# Side-chain substitutions in a minibinder against a sugar N-acetyltransferase

The site on UDP-4-amino-4,6-dideoxy-N-acetyl-beta-L-altrosamine N-acetyltransferase from Bacillales poses a mixed chemical problem. A strand spanning Ser6 to Ser10 presents backbone polar groups and an aromatic ring, while neighboring helices and loops carry both acids and bases. A binder must cover this surface and compensate the polar groups it takes away from water.

All structures here are modeled, and every effect on binding is a prediction drawn from them, not a measurement.

Target sequence: MLEFNSYLRSVTEEDLQLIYTWRNSPEIRQLMFNNEEIEWNSHIKWFDYLDSDENSEIKIFIEDKKPRGIVQINKINTYHQTAEWGFYIGDRYKKGLGSLLAYHALNYIFDELNIRKLSAQVLSINDISLKYHNKIGFKQEGLLFQHILREDKLIDVYLFAQFKKNWKYNKQVLLEAFTNG

Starting minibinder, 73 residues: SEEELIRAAAEAILEYAAKEGMRAYDLLEMLRDDFRRRYGSRGFFQRLIREVERLGRKNPDLRYLFGRRRRRR

The predicted pose of the binder on its target:
């Protein structure tokens, strides 16, 4: 069985410049709920808030010894065992990085954080993320019509969820893609 | 047991990083291939990272090894 050349670790202060560069790139920024460029001071405040918030976690995805993406876990509720996640690949130098990120992140969320239900919100214009969430076992549970106004256009928001009870099966489907590909 | 090995390795990493003035993640990355060769189990390195984080990130005396400076004197 192959050992993965990838892992998640917590974000450090040394990562903030790279994350800032990724977040402000046109490719990533245009797919975020807020598509405006972020100022450095706002980026630092964002990190400081999340680092101190007991209900949030930020992880960096390392693959082949280099940062490749980010995972943010928000609204962690230990009583209801619920959370929300968001992510992106900042350095997409090869195919399959998204699947590796999902494998590590969902194992962490469902098995280590003991989350029962994980939610995601995806802009309707983000076709890659819509297909990605379906591929890794999320199911649509709602649609927020005309939720985001951007440049005189109205954008719907898809609401997805995955449950811990389904992750055991969905994980194996994902693992088969690694060993067959 | 593998759990005992992971705990011991995590403690050694934090001790060495503190002694040598290294960041914990930098040391983990430097030793990654050695841990893979020596222990060879699926997910060992990821579990090691989690144990290093569990032991060190919330410890006021060690959390500076993760990019937060501990103030002295």
């Amino acid at each position: 069985m192959l050992e993965f050349n990838s892992y998640l670790r917590s974000v450090t202060e040394e990562d903030l410049q790279l994350i800032y560069t990724w977040r402000n790139s046109p490719e990533i920024r245009q797919l975020m709920f807020n598509n405006e460029e972020i100022e450095w001071n706002s980026h630092i405040k964002w990190f400081d808030y999340l680092d101190s918030d007991e209900n949030s976690e930020i992880k960096i995805f390392i693959e082949d010894k280099k940062p490749r993406g980010i995972v943010q876990i928000n609204k962690i509720n230990t009583y209801h065992q619920t959370a929300e996640w968001g992510f992106y690949i900042g350095d997409r130098y090869k195919k399959g990085l998204g699947s590796l990120l999902a494998y590590h992140a969902l194992n962490y969320i469902f098995d280590e954080l003991n989350i029962r239900k994980l939610s995601a919100q995806v802009l309707s214009i983000n076709d890659i993320s819509l297909k990605y969430h379906n591929k890794i076992g999320f199911k649509q549970e709602g649609l927020l019509f005309q939720h985001i106004l951007r440049e005189d256009k109205l954008i719907d928001v898809y609401l997805f969820a995955q449950f811990k009870k389904n992750w055991k099966y969905n994980k194996q489907v994902l693992l088969e893609a690694f060993t067959n590909g | 047991s593998e759990e005992e090995l992971i705990r011991a390795a995590a403690e050694a990493i934090l001790e060495y990083a503190a002694k040598e003035g290294m960041r914990a993640y930098d040391l983990l990355e430097m030793l990654r291939d050695d841990f893979r060769r020596r222990y060879g189990s699926r997910g060992f390195f990821q579990r090691l990272i989690r144990e290093v984080e569990r032991l060190g990130r919330k410890n006021p005396d060690l959390r500076y090894l993760f990019g937060r400076r501990r103030r002295r004197r």

Each step modifies the reference, meaning the best design so far.

## 1. Y25I+E53R

Binder Tyr25, in helix 2, lies against the target's Arg9 and Thr12. It and Glu53, in helix 3, both hydrogen-bond to target Ser10, and Glu53 also pairs with target Lys59. In the model, Y25I+E53R seems to strongly disfavor complex formation. No reliable pose emerges, plausibly because a hydrogen bond is lost and a cation now faces Lys59.

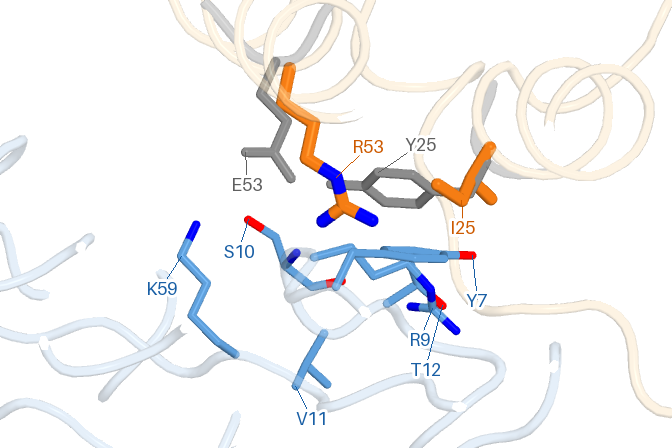
Y25I+E53R overlaid on the reference pose near target Arg9, Ser10 and Lys59, with old side chains gray, new ones orange and target residues blue. Throughout, dashed lines are the polar contacts of just the one model drawn; a bond that most other predictions lack is treated as absent in the text.

## 2. R23V+R32I

Binder Arg23, in a loop, pairs with target Glu14, while Arg32 in helix 2 contacts target Asn5 and Tyr7. The combination appears highly detrimental to predicted binding. The variant has no dependable placement, leaving the responsible substitution unknown.

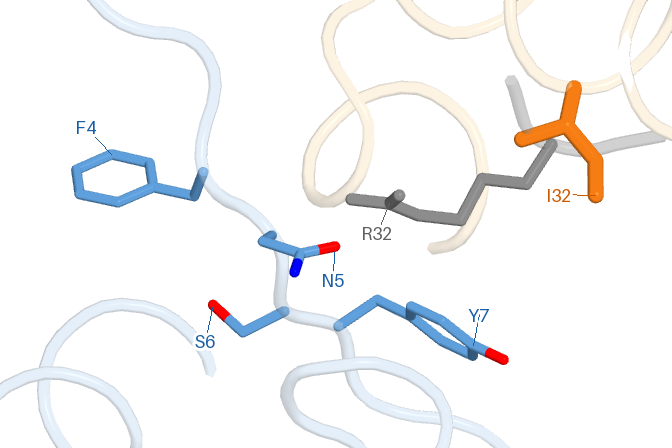
R32I overlaid on the reference pose beside target Asn5 and Tyr7.

## 3. G43D+R71K

Neither Gly43 in binder helix 3 nor Arg71 in the tail holds a steady target contact. According to the structural model, G43D+R71K increases binding, and it becomes the reference. Asp43 rests against target Tyr103 and hydrogen-bonds to it, whereas Lys71 stays unengaged. The new bond probably helps, although binder Arg50 and Arg68 each lose a polar contact.

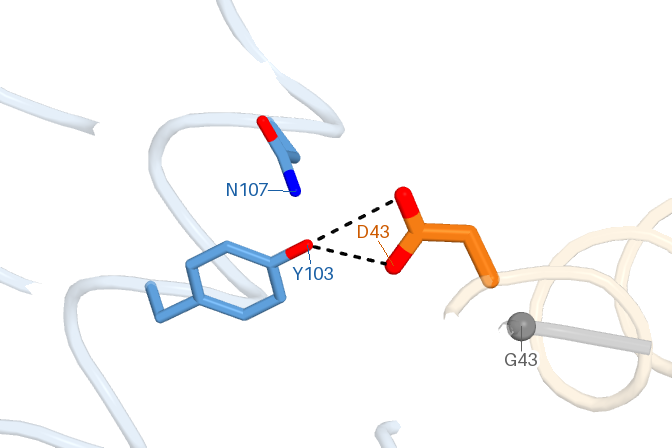
G43D beside target Tyr103 and Asn107.

## 4. Q46S+R57A

In binder helix 3, Gln46 touches target Tyr7 and Leu8 and bonds to the Leu8 backbone. Arg57 touches target Ser10 and pairs with Asp51. The substitutions leave the predicted association about the same, and the reference stands. Ser46 only grazes the target and Ala57 loses contact, but binder Arg50 regains a bond to the Leu8 backbone, which may compensate.

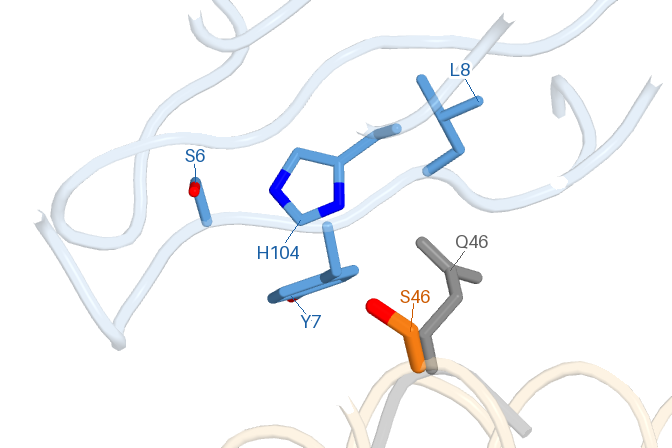
Q46S near target Tyr7, Leu8 and His104.

## 5. M30E+R50V

Met30 in binder helix 2 has no steady target contact. Arg50 in helix 3 lies against target Tyr108 and forms a salt bridge with Glu112. The variant is predicted to bind far better and becomes the reference. Val50 touches both residues without the salt bridge, suggesting that a compact nonpolar group suits this spot. Glu30 makes no steady contact but could contribute indirectly.

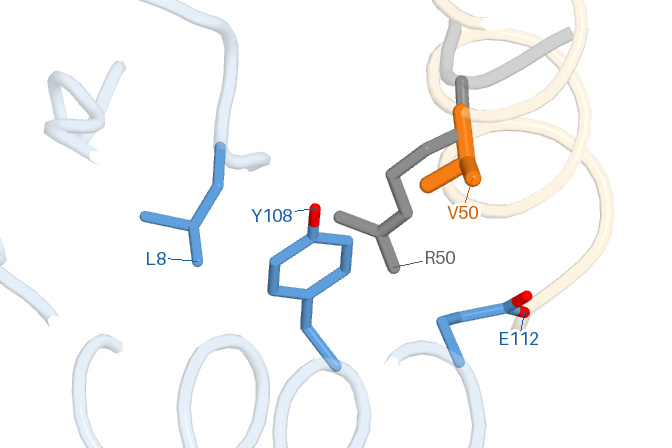
R50V beside target Leu8, Tyr108 and Glu112.

## 6. I49V+R63E

Ile49 in binder helix 3 covers target Tyr7 and Arg9, and loop residue Arg63 pairs with target Asp51. Computationally, I49V+R63E seems to greatly disfavor complex formation, and it is dropped. The pose shifts, Val49 keeps both partners, and Glu63 disengages. Putting an acid near Asp51 is a plausible cause, though the smaller valine may also matter.

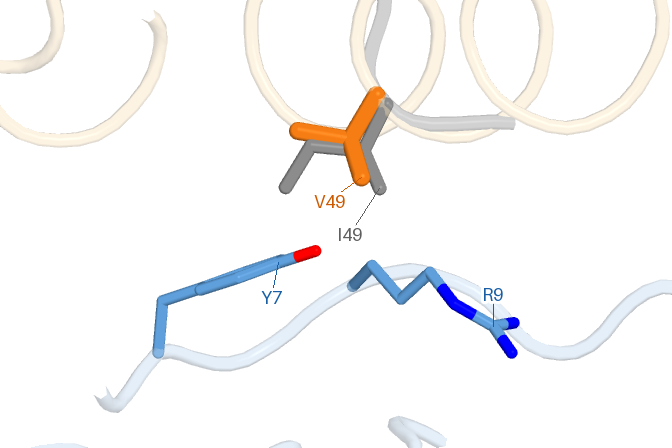
I49V near target Tyr7 and Arg9, with the old binder overlaid on the new pose.

## 7. D43W+F45A

Binder Asp43 bonds to target Tyr103, and Phe45 in helix 3 rests on target Tyr7. The pair appears very detrimental to modeled binding and is discarded. Neither new residue holds a contact, and binder Arg42 leaves target Leu175. Tryptophan may be too bulky to replace the small hydrogen-bond acceptor.

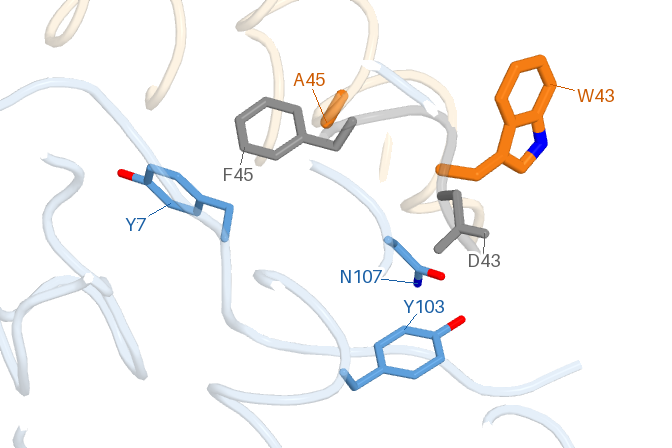
D43W+F45A near target Tyr7, Tyr103 and Asn107.

## 8. E29I+R70P

Glu29 in binder helix 2 bonds to target Tyr7 and touches Lys65, while tail residue Arg70 has no steady partner. According to the model, binding is essentially unaffected, so the reference stays. Ile29 only brushes Tyr7, Pro70 remains free, and binder Arg57 loses its salt bridge. New bonds from the tail to the backbone of target Val11 and Glu13 may offset these losses.

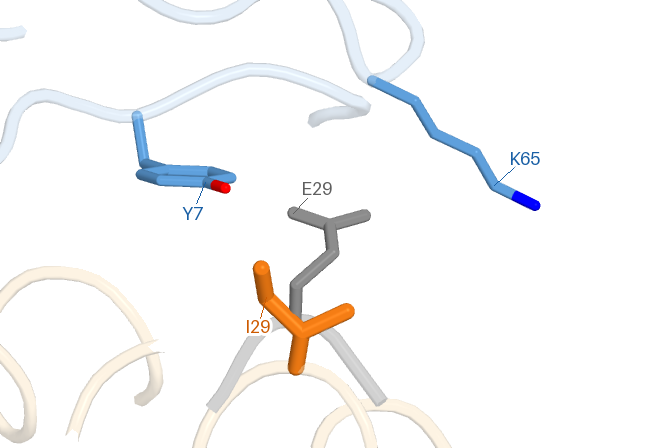
E29I beside target Tyr7 and Lys65.

## 9. Y25H+V50H

Binder Tyr25 spans target Arg9, Ser10 and Thr12, and Val50 meets target Tyr108 and Glu112. The two histidines sharply weaken the predicted association and are not kept. His50 retains both partners, but His25 touches only Arg9, suggesting that the shorter ring cannot reach the Ser10 backbone.

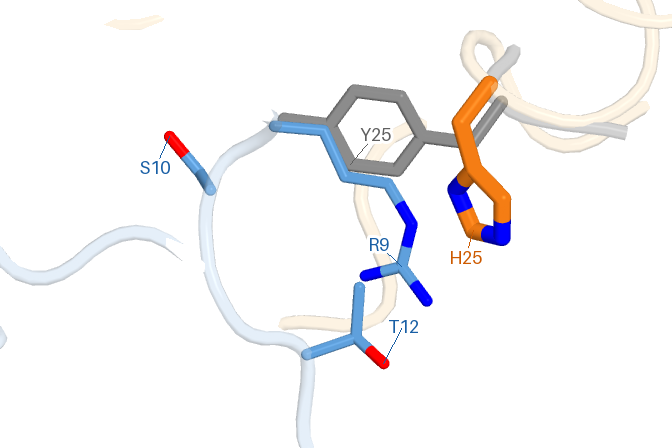
Y25H near target Arg9, Ser10 and Thr12.

## 10. Y25F+Q46I

Binder Tyr25 and Gln46 bond to the target backbone at Ser10 and Leu8, respectively. The variant is expected to bind far worse and is set aside. It finds no convincing pose, and neither new side chain can form hydrogen bonds. Since Q46S was tolerated in step 4, the missing tyrosine hydroxyl is a reasonable suspect, though it is not isolated.

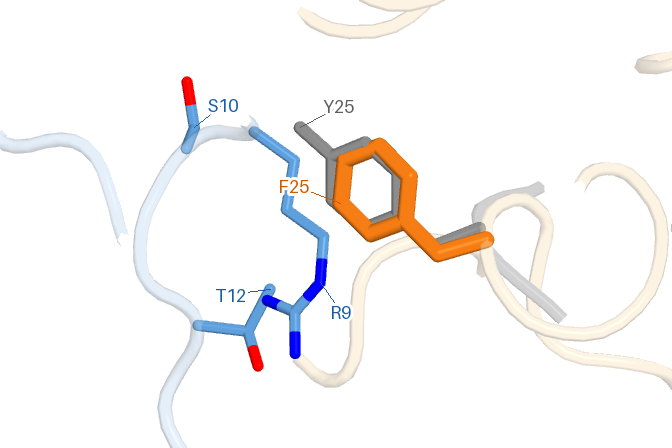
Y25F beside target Arg9, Ser10 and Thr12.

## 11. R23E+F45Q

Binder Arg23 pairs with target Glu14, and Phe45 contacts target Tyr7. R23E+F45Q seems to leave modeled complex formation unaffected, and the reference is retained. Glu23 just skims target Thr12, Gln45 disengages, and binder Arg68 moves against Glu14. Both original contacts therefore look dispensable.

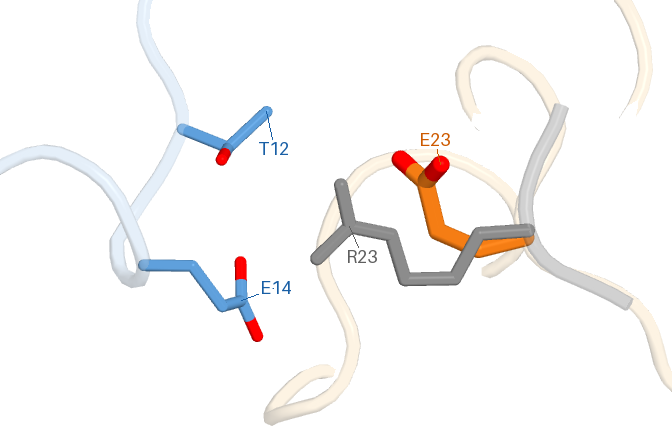
R23E near target Thr12 and Glu14.

## 12. R42Q+E53R

Binder loop residue Arg42 lies against target Phe4 and Leu175, while Glu53 engages target Ser10 and Lys59. The pair appears severely detrimental to predicted binding and is rejected. As in step 1, a variant carrying Arg53 has no reliable pose, consistent with repulsion from Lys59.

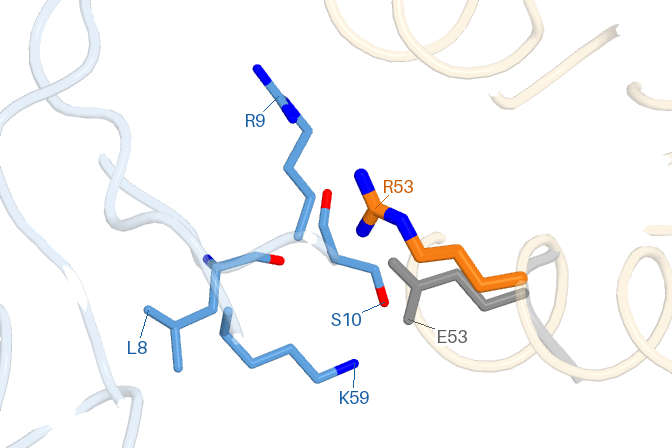
E53R overlaid on the reference pose near target Ser10 and Lys59.

## 13. E29K+F45V

Binder Glu29 contacts target Tyr7 and Lys65, and Phe45 also touches Tyr7. According to the model, these substitutions decrease binding greatly, so neither is kept. The pose is unresolved. Neutral Ile29 was tolerated, so a positive charge beside Lys65 may be the problem, although valine, a poor helix former, could contribute at 45.

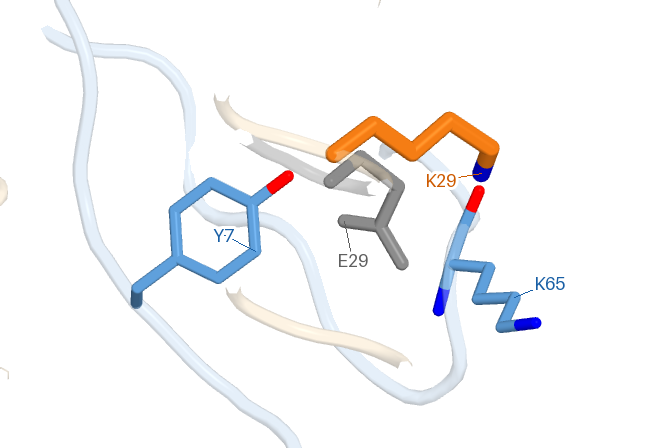
E29K overlaid on the reference pose beside target Tyr7 and Lys65.

## 14. R36F+I49Y+F66L

Arg36 in binder helix 2 pairs with target Glu3, Ile49 covers target Tyr7 and Arg9, and loop residue Phe66 grazes target Thr12. Together, the substitutions weaken the computed association and are not adopted. Phe36 trades the salt bridge for contact with Tyr7, and Leu66 disengages. Tyr49 keeps its partners but may crowd binder Tyr25, which loses Arg9 and its backbone bond to Ser10.

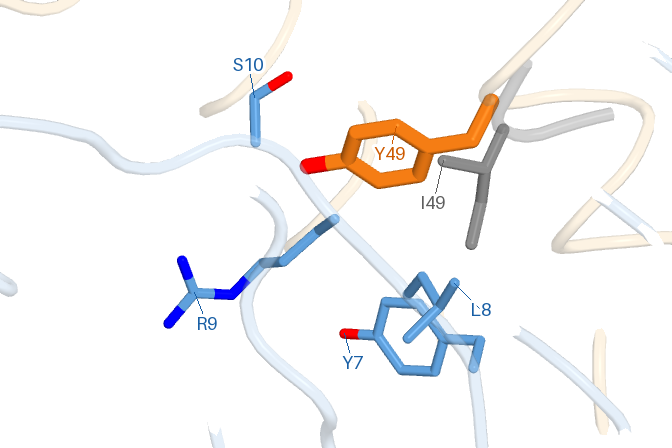
I49Y beside target Tyr7, Leu8, Arg9 and Ser10.

## 15. R36H+D43F

Binder Arg36 pairs with target Glu3, and Asp43 bonds to target Tyr103. The variant is predicted to bind much worse, leaving the reference unchanged. His36 still hydrogen-bonds to Glu3, but Phe43 makes no steady contact and binder Arg42 loses target Phe4 and Leu175. The resemblance to step 7 suggests that large rings at 43 disturb this patch.

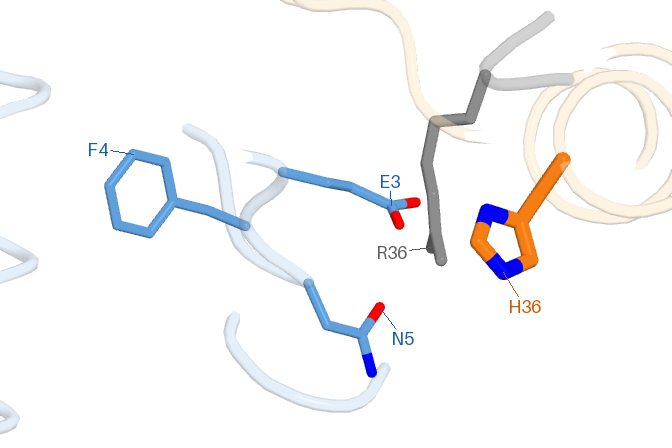
R36H beside target Glu3, Phe4 and Asn5.

## 16. R23K+R32F+F45M

Binder Arg23 pairs with target Glu14 and Phe45 touches target Tyr7. Arg32 lies on target Asn5 and Tyr7, close to the like-charged Lys65. In the model, the combination seems to favor complex formation, and it becomes the reference. Lys23 and Met45 hold no steady contacts, while Phe32 keeps both partners. Binder Glu29 and Asp33 gain salt bridges to Lys65, so removing the competing cation at 32 may explain the gain.

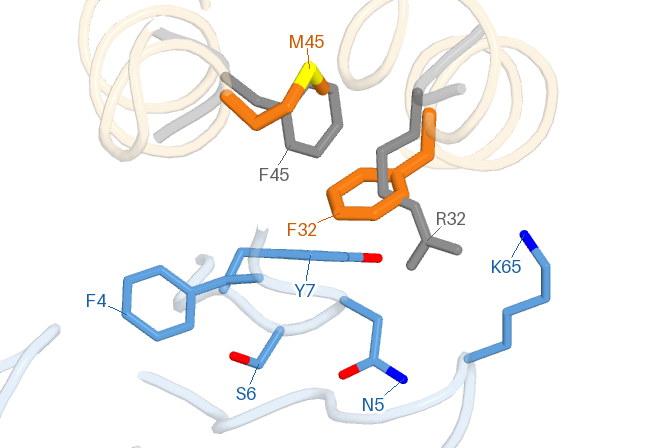
R32F+F45M near target Asn5, Tyr7 and Lys65.

## The resulting design

The best design carries R23K+M30E+R32F+G43D+F45M+R50V+R71K. It has a confidently modeled interface and is predicted to bind far better than the start.

Final sequence: SEEELIRAAAEAILEYAAKEGMKAYDLLEELFDDFRRRYGSRDFMQRLIVEVERLGRKNPDLRYLFGRRRKRR

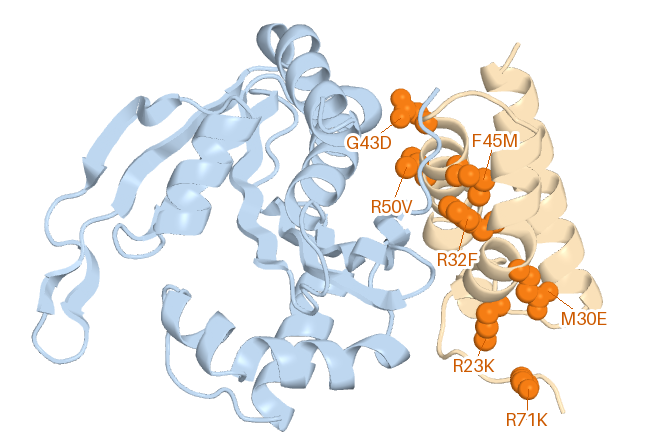
The final complex, with the target pale blue, the binder pale orange and the substituted side chains as orange spheres.

## What the predictions favor

Because substitutions were always combined, individual preferences remain inferences. The interface appears to rest on binder helices 2 and 3 meeting the target strand. The predictions favor Tyr25 and Glu53 as hydrogen-bond partners for target Ser10, with Ile49 over target Tyr7 and Arg9. They also favor a compact nonpolar residue at 50 against target Tyr108, a small acceptor at 43 for target Tyr103, and an aromatic ring at 32 over target Asn5 and Tyr7.

Around this center, the favored design places acids at 29 and 33 by target Lys65, arginines at 36 and 63 by target Glu3 and Asp51, and Arg42 against target Phe4 and Leu175. Binder positions 23, 45, 46 and 57 tolerate some change. The predictions argue against cations at 29 or 53, an acid at 63, bulky rings at 43, and replacing Tyr25.